# Designing a nanobody against a Dictyobacter fibronectin type-III domain protein

The starting nanobody lies across the target strand that runs from W77 to I85. Its CDR3 pairs backbone to backbone with target R78 and S80 and reaches H31. CDR1 hydrogen-bonds to target H70, S80 and T83, while CDR2 rests against target L79, A82, Y98 and L104.

All structures here are predictions, and each effect on binding is computed from the modelled interface, not measured. Residues are numbered sequentially along each chain, not by an antibody scheme. Swaps are always in the binder.

Target sequence: MVTSSHNEPGAGHNATLAGLRAKIYTTPTVHHNGVEGWTTYWQLSWEPIPAASRYLVYYATAEGVSATPHPTSEPQWRLSIATGIGSCETDRIEQEDYLLAAQLQVIIAAQFADGSLGTPSAPIAVGMILT

Starting design: QVQLQESGGGSVQPGGSLTLSCAASGYNFEERQFGWFRQAPGKENEGVAAIGFFGLVRTYADSVKGRFTISRDNAKDTVYLRMNSLKPEDTAIYYCASIDAVNSEDFDFEYWGQGTQVTVSS

Predicted starting complex, target first:
Amino acid sequence: MVTSSHNEPGAGHNATLAGLRAKIYTTPTVHHNGVEGWTTYWQLSWEPIPAASRYLVYYATAEGVSATPHPTSEPQWRLSIATGIGSCETDRIEQEDYLLAAQLQVIIAAQFADGSLGTPSAPIAVGMILT
Amino acid sequence: QVQLQESGGGSVQPGGSLTLSCAASGYNFEERQFGWFRQAPGKENEGVAAIGFFGLVRTYADSVKGRFTISRDNAKDTVYLRMNSLKPEDTAIYYCASIDAVNSEDFDFEYWGQGTQVTVSS
């Protein structure tokens, strides 16, 4: 006996991303030409939705939501929000600078095998830390 | 495929100004980060300035802070280096370089331009 449920194949349309976490971290950059640098990452992660075939990350600004999302097959997405010259200690970027500049947000939705999208996440400001 | 082309180099007297341009072609300009590097004769490559995702963060080598300004124009797919108060020690070939900001596994600048000569002398 088959009963209708939210867990049918291709039937994850009500699924909302859960367990959103966001962190910032900086790593030294290795350059083959000997130039020291660093890169600061903003990394999102969330609980996987088992029926999702992938996730779509949209940029959102005051002017609207991007037409072309960034796909990822993993329940995480990473953005290099800064790159710099010299050692991390000399070129450290204040977190306030990210927040002051962050008129940029992202919205994430699961995509299912039939091409349909789950409920989009709330907008997440680039650079925001979520624990 | 990303291609970078520098322009705006030339000769100037000490204290003068120049603005370098880096025209970028390829997909996803707004998602890329850019840097300016320079190499003087007999010296190692040196990082000069970098500009991050959507232009949110800008960084500079100590030797150019307060004199150089990096910027980007997403409508023209172009990165700029405005150089003021130029000194003879700024004489070098200047290179534009880029790296993808999104999910990059390579932490090194992937694409490089051909370079443009800047000469500061009296």

## CDR1 and CDR2

Trial 1 makes the swaps A50Q and L56Y. A50 sits against target T83, and L56 has no consistent partner. Computed binding goes down. The complex cannot be modelled with confidence, so the cause is uncertain, though glutamine may be too large for alanine's place.

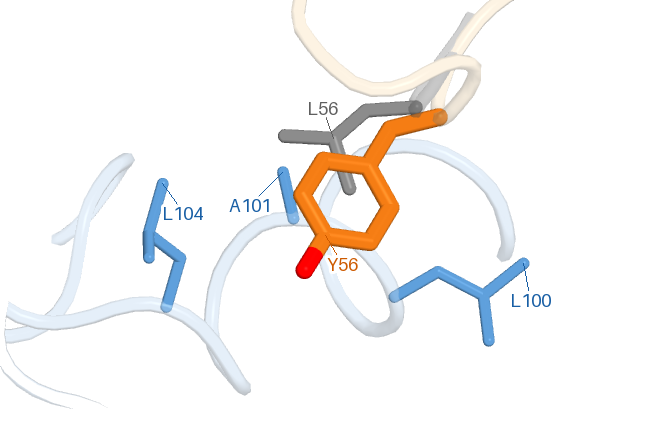
L56Y near target L100, A101 and L104, with the old side chain gray, the new one orange and target residues blue. Throughout, dashed lines are the polar contacts of just the one model drawn; the discussion ignores those that don't recur across predictions.

Trial 2 combines Q33N and F53V. Q33 hydrogen-bonds to target S80 and the T83 backbone, and F53 touches target Y59, L79 and L104. The pair is predicted to boost binding greatly and gives the new working design. N33 bonds to target T83 and to both side chain and backbone of S80. V53 keeps only target L79, while binder L56 now meets target L104. Smaller side chains may let the loops sit closer, but neither swap is tested alone.

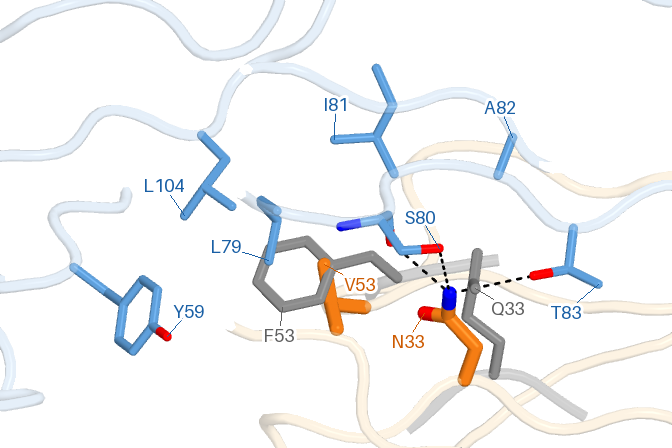
Q33N and F53V with target Y59, L79, S80, T83 and L104.

Trial 3 tests G55V and R58K, at residues that only graze target Y98 and Q95, respectively. Computed binding drops sharply. V55 brushes target L104 and K58's backbone bonds to Q95, but binder E31 loses target Y59 and binder F54 loses T61. Glycine may allow a loop shape that branched valine resists.

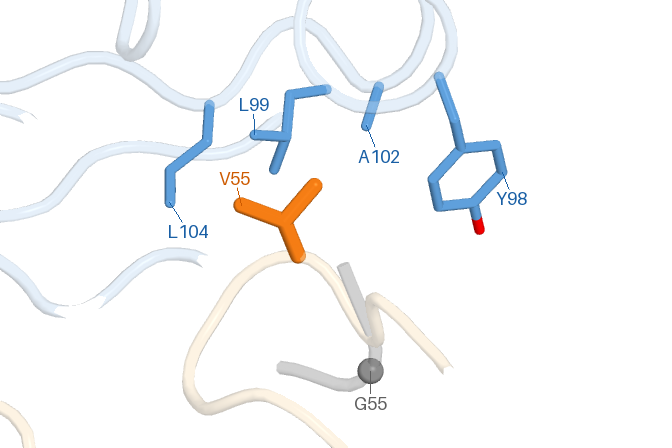
G55V near target Y98 and L104, with the old binder laid onto the new pose.

## Around target W77 and R78

Trial 4 pairs N103S with D106E. N103 touches target W77 and bonds to the R78 backbone, while D106 skims target Y41. Together they are predicted to diminish binding greatly. S103 keeps a backbone bond to R78 but loses the strand pairing and W77, and E106 gains nothing. Binder T59 also loses its bond to target T83, suggesting a wider shift.

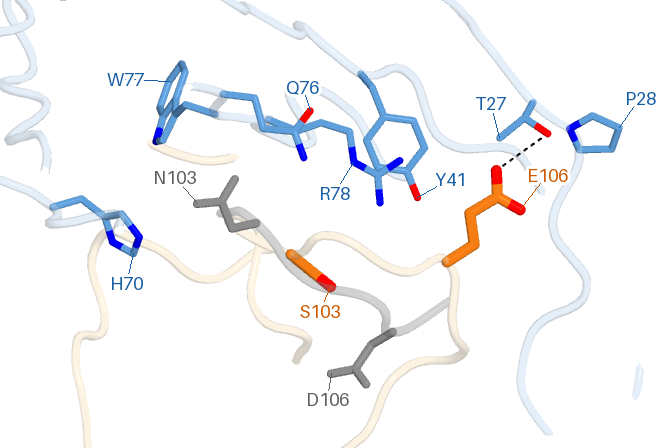
N103S and D106E with target Y41, W77 and R78.

Trial 5 changes the same asparagine with N103I and adds V57S. V57 nestles among target A82, Q95, Y98 and L99. Computed binding goes far down. I103 makes no lasting contact, and S57 bonds to the target I81 backbone but keeps only A82 of its old partners. Lost nonpolar contact and lost strand bonds could both contribute.

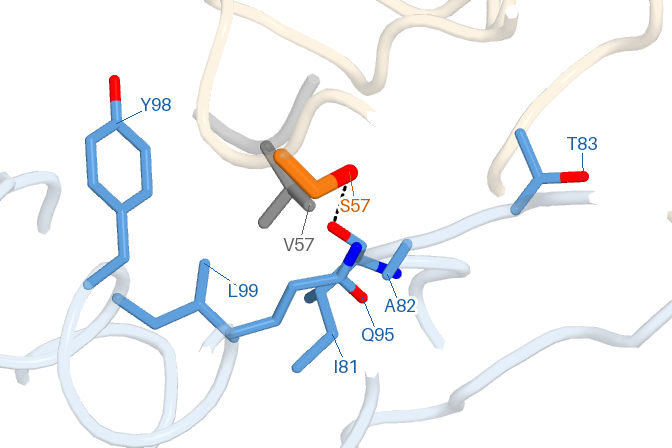
V57S with target I81, A82, Q95, Y98 and L99.

Trial 6 introduces V102H and S104E. V102 lies against target H70 and W77, and S104's backbone bonds to target R78. The swaps are predicted to diminish binding. E104 keeps that bond, and H102 adds contacts with target Y59 and L79. However, binder E31 loses its hydrogen bonds to target Y59 and H70, so the larger histidine may displace a useful neighbour.

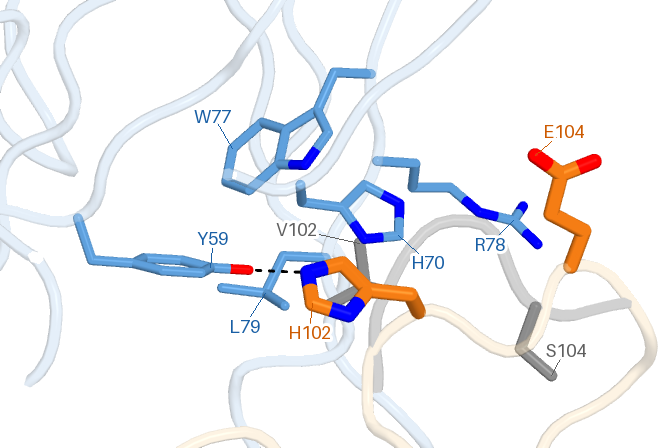
V102H and S104E with target Y59, H70, W77, R78 and L79.

## The surface around target I81 and T83

Trial 7 makes G55D and L56M. G55 is at the fringe of target Y98, while L56 bonds to Y98 through its backbone and touches target A102 and L104. Computed binding goes down. D55 finds no partner, M56 moves to target I81, A101 and V126, and binder F54 again loses target T61. As in trial 3, removing the glycine may distort CDR2.

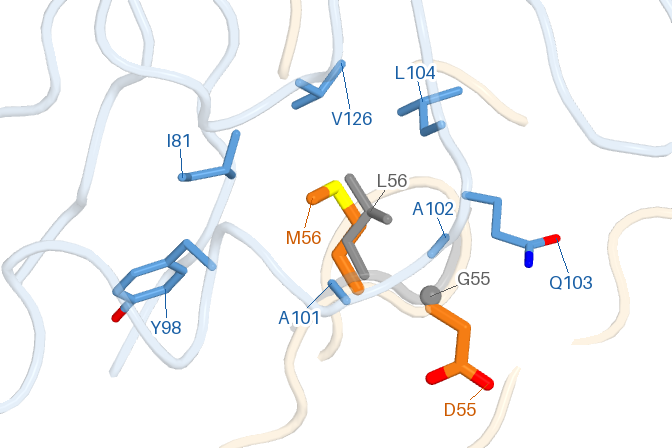
G55D and L56M with target I81, Y98, A101, L104 and V126.

Trial 8 brings in G52A and I99Y. G52 hardly reaches target I81, and I99 has no regular target contact. Computed binding goes up, and this becomes the working design. A52's methyl group rests on I81, and Y99 lies against target S80 and hydrogen-bonds to S80 and T83. Both plausibly fill unused space, with tyrosine offering a hydroxyl to a polar patch, though their shares cannot be separated.

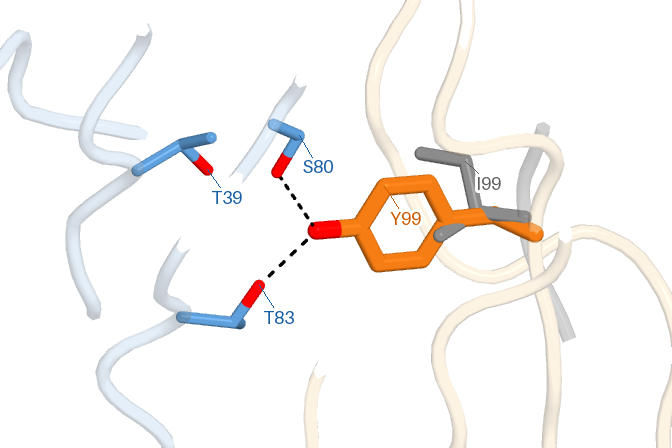
I99Y with target T39, S80 and T83.

Trial 9 tries F54Y and T59I. F54 touches target Y59, T61 and L104. Binder T59 contacts target W38, T83 and I93 and bonds to the T83 backbone. Computed binding stays about level, so the working design stands. Y54 keeps the same partners. I59 lacks the hydrogen bond but touches target W38, I85 and D91, which may compensate.

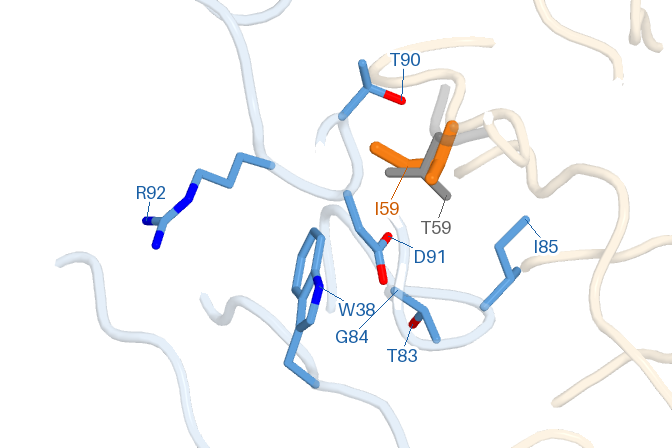
T59I with target W38, T83, I85 and D91.

Trial 10 combines V57R with N103S. V57 now touches target I81, A82, I93 and Y98, and N103 still holds target W77 and R78. Little change in binding is predicted, and neither swap is kept. R57 retains A82 and Y98, perhaps through its long nonpolar stem. S103 loses the same contacts as in trial 4, so that large drop may owe more to D106E or to the earlier working design.

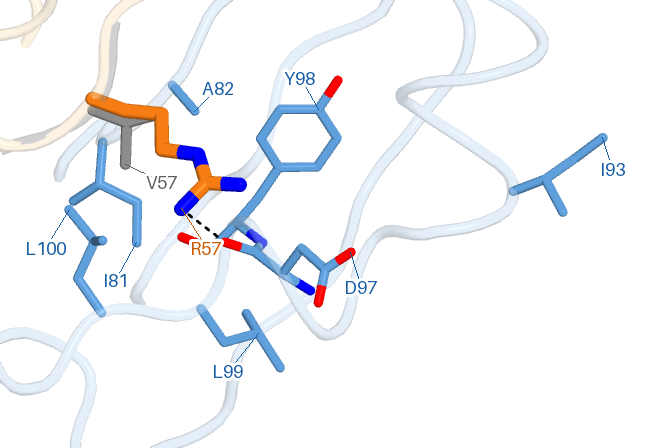
V57R with target I81, A82, I93 and Y98.

## The end of CDR3 and the other loops

Trial 11 tests E31I and F107N. E31 hydrogen-bonds to target Y59 and H70, and F107 lies on target T39, Y41 and S80. The pair is predicted to diminish binding. I31 only touches H70, as its side chain cannot hydrogen-bond. N107 bonds to Y41 but leaves S80, and binder N103 lets go of target W77 and R78. Either swap could be responsible.

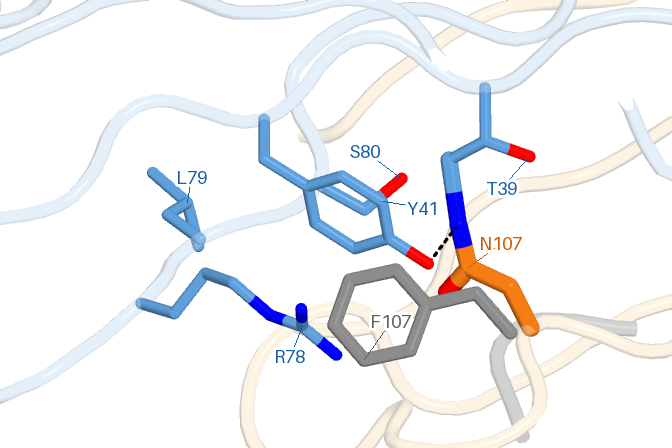
F107N with target T39, Y41 and S80.

Trial 12 makes F107M and F109L. F107 covers the patch just described, while F109 touches target H31, T83 and I85 and bonds to H32 through its backbone. Down goes computed binding. Neither new residue stays on the target, and binder N33 and Y99 each lose a bond to target S80. The flat rings seem to seat this loop better than aliphatic chains do.

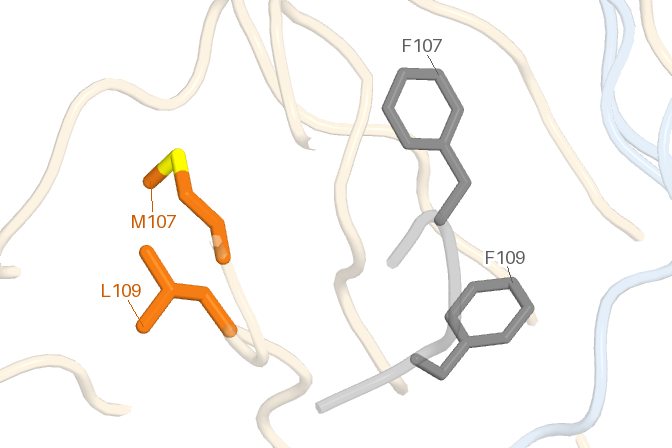
F107M and F109L, with the old binder laid onto the new pose and no target residue close enough to draw.

Trial 13 pairs N33R with V57P. N33 bonds to target S80, and V57 sits among target I81, A82, I93 and Y98. A large drop in computed binding follows. No reliable pose emerges, so contacts cannot explain it. Arginine may crowd the site at S80, or proline may disrupt the CDR2 backbone.

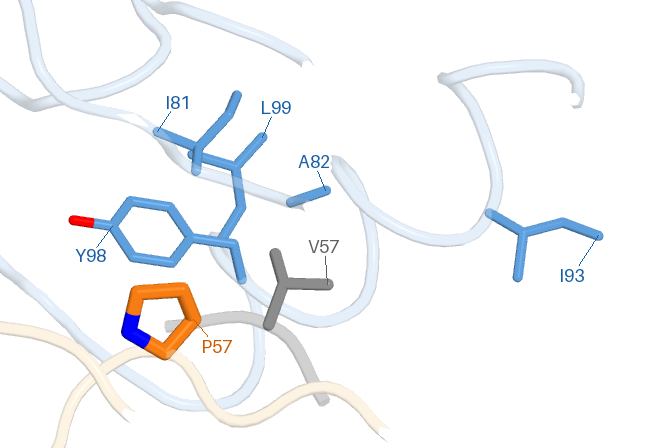
V57P with target I81, A82, I93 and Y98.

Trial 14 puts V57R in that same patch alongside S104I, where serine's backbone bonds to target R78. Computed binding is essentially unchanged, and the working design stays. R57 keeps only target A82. I104 preserves the bond to R78, which probably depends little on the side chain.

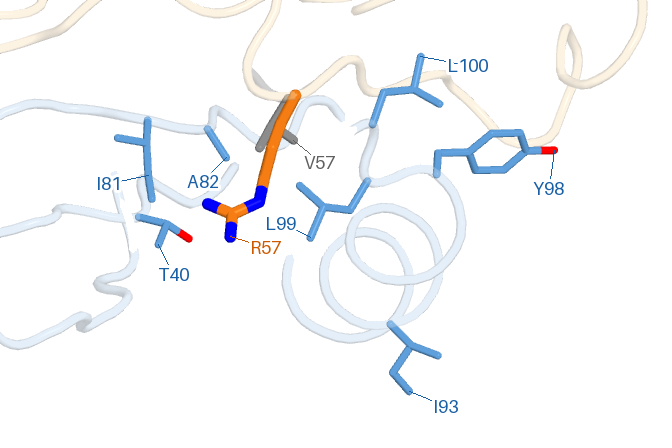
V57R with target I81, A82, I93 and Y98.

Trial 15 makes D108E and F109E. D108 touches and hydrogen-bonds to target H31 and H32, and F109 spans target H31, T83 and I85. These swaps are predicted to diminish binding. Neither glutamate holds a contact, and binder N33 loses its bond to the target S80 backbone. A charge probably suits the partly nonpolar site of F109 poorly, and the longer acid at 108 may miss the histidines.

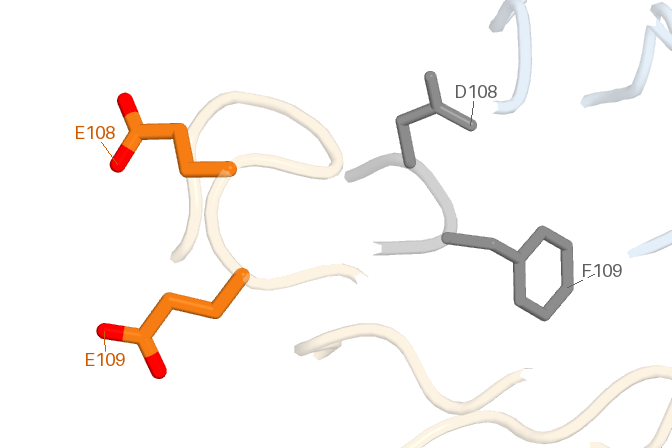
D108E and F109E, with the old binder laid onto the new pose and no target residue close enough to draw.

## The whole interface

The best design is that of trial 8, carrying Q33N, G52A, F53V and I99Y. Its interface is modelled confidently, and it is predicted to bind far better than the start.

Final design: QVQLQESGGGSVQPGGSLTLSCAASGYNFEERNFGWFRQAPGKENEGVAAIAVFGLVRTYADSVKGRFTISRDNAKDTVYLRMNSLKPEDTAIYYCASYDAVNSEDFDFEYWGQGTQVTVSS

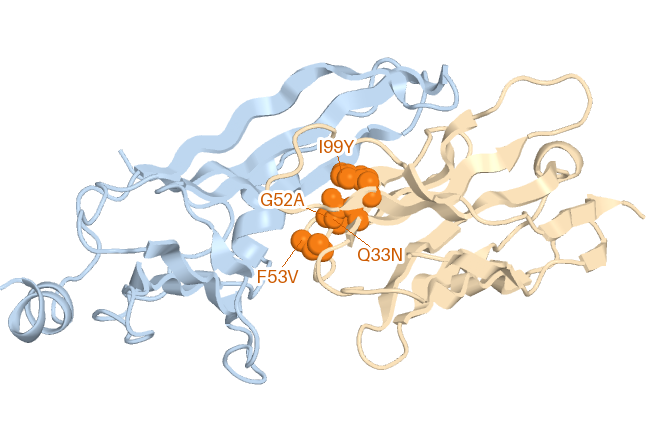
The final complex, with the target pale blue, the binder pale orange and the changed side chains as orange spheres.

The predictions favor a binder that follows the target strand from W77 to I85, with CDR3 backbone bonds to R78 and S80. Target S80 and T83 suit well-placed polar groups, supplied by binder N33 and Y99. Target L79 and I81 suit compact nonpolar residues, here V53 and A52. At the edges, binder E31 bonds to target Y59 and H70, D108 bonds to target H31 and H32, and the rings of F107 and F109 appear to seat CDR3.

Since all swaps come in pairs, the cautions are inferences. The predictions argue against replacing binder G55, enlarging A50, N33 or V102, putting proline or serine at 57, and removing the CDR3 rings. Tyrosine at 54, arginine at 57, and isoleucine at 59 or 104 appear tolerated, with no predicted gain.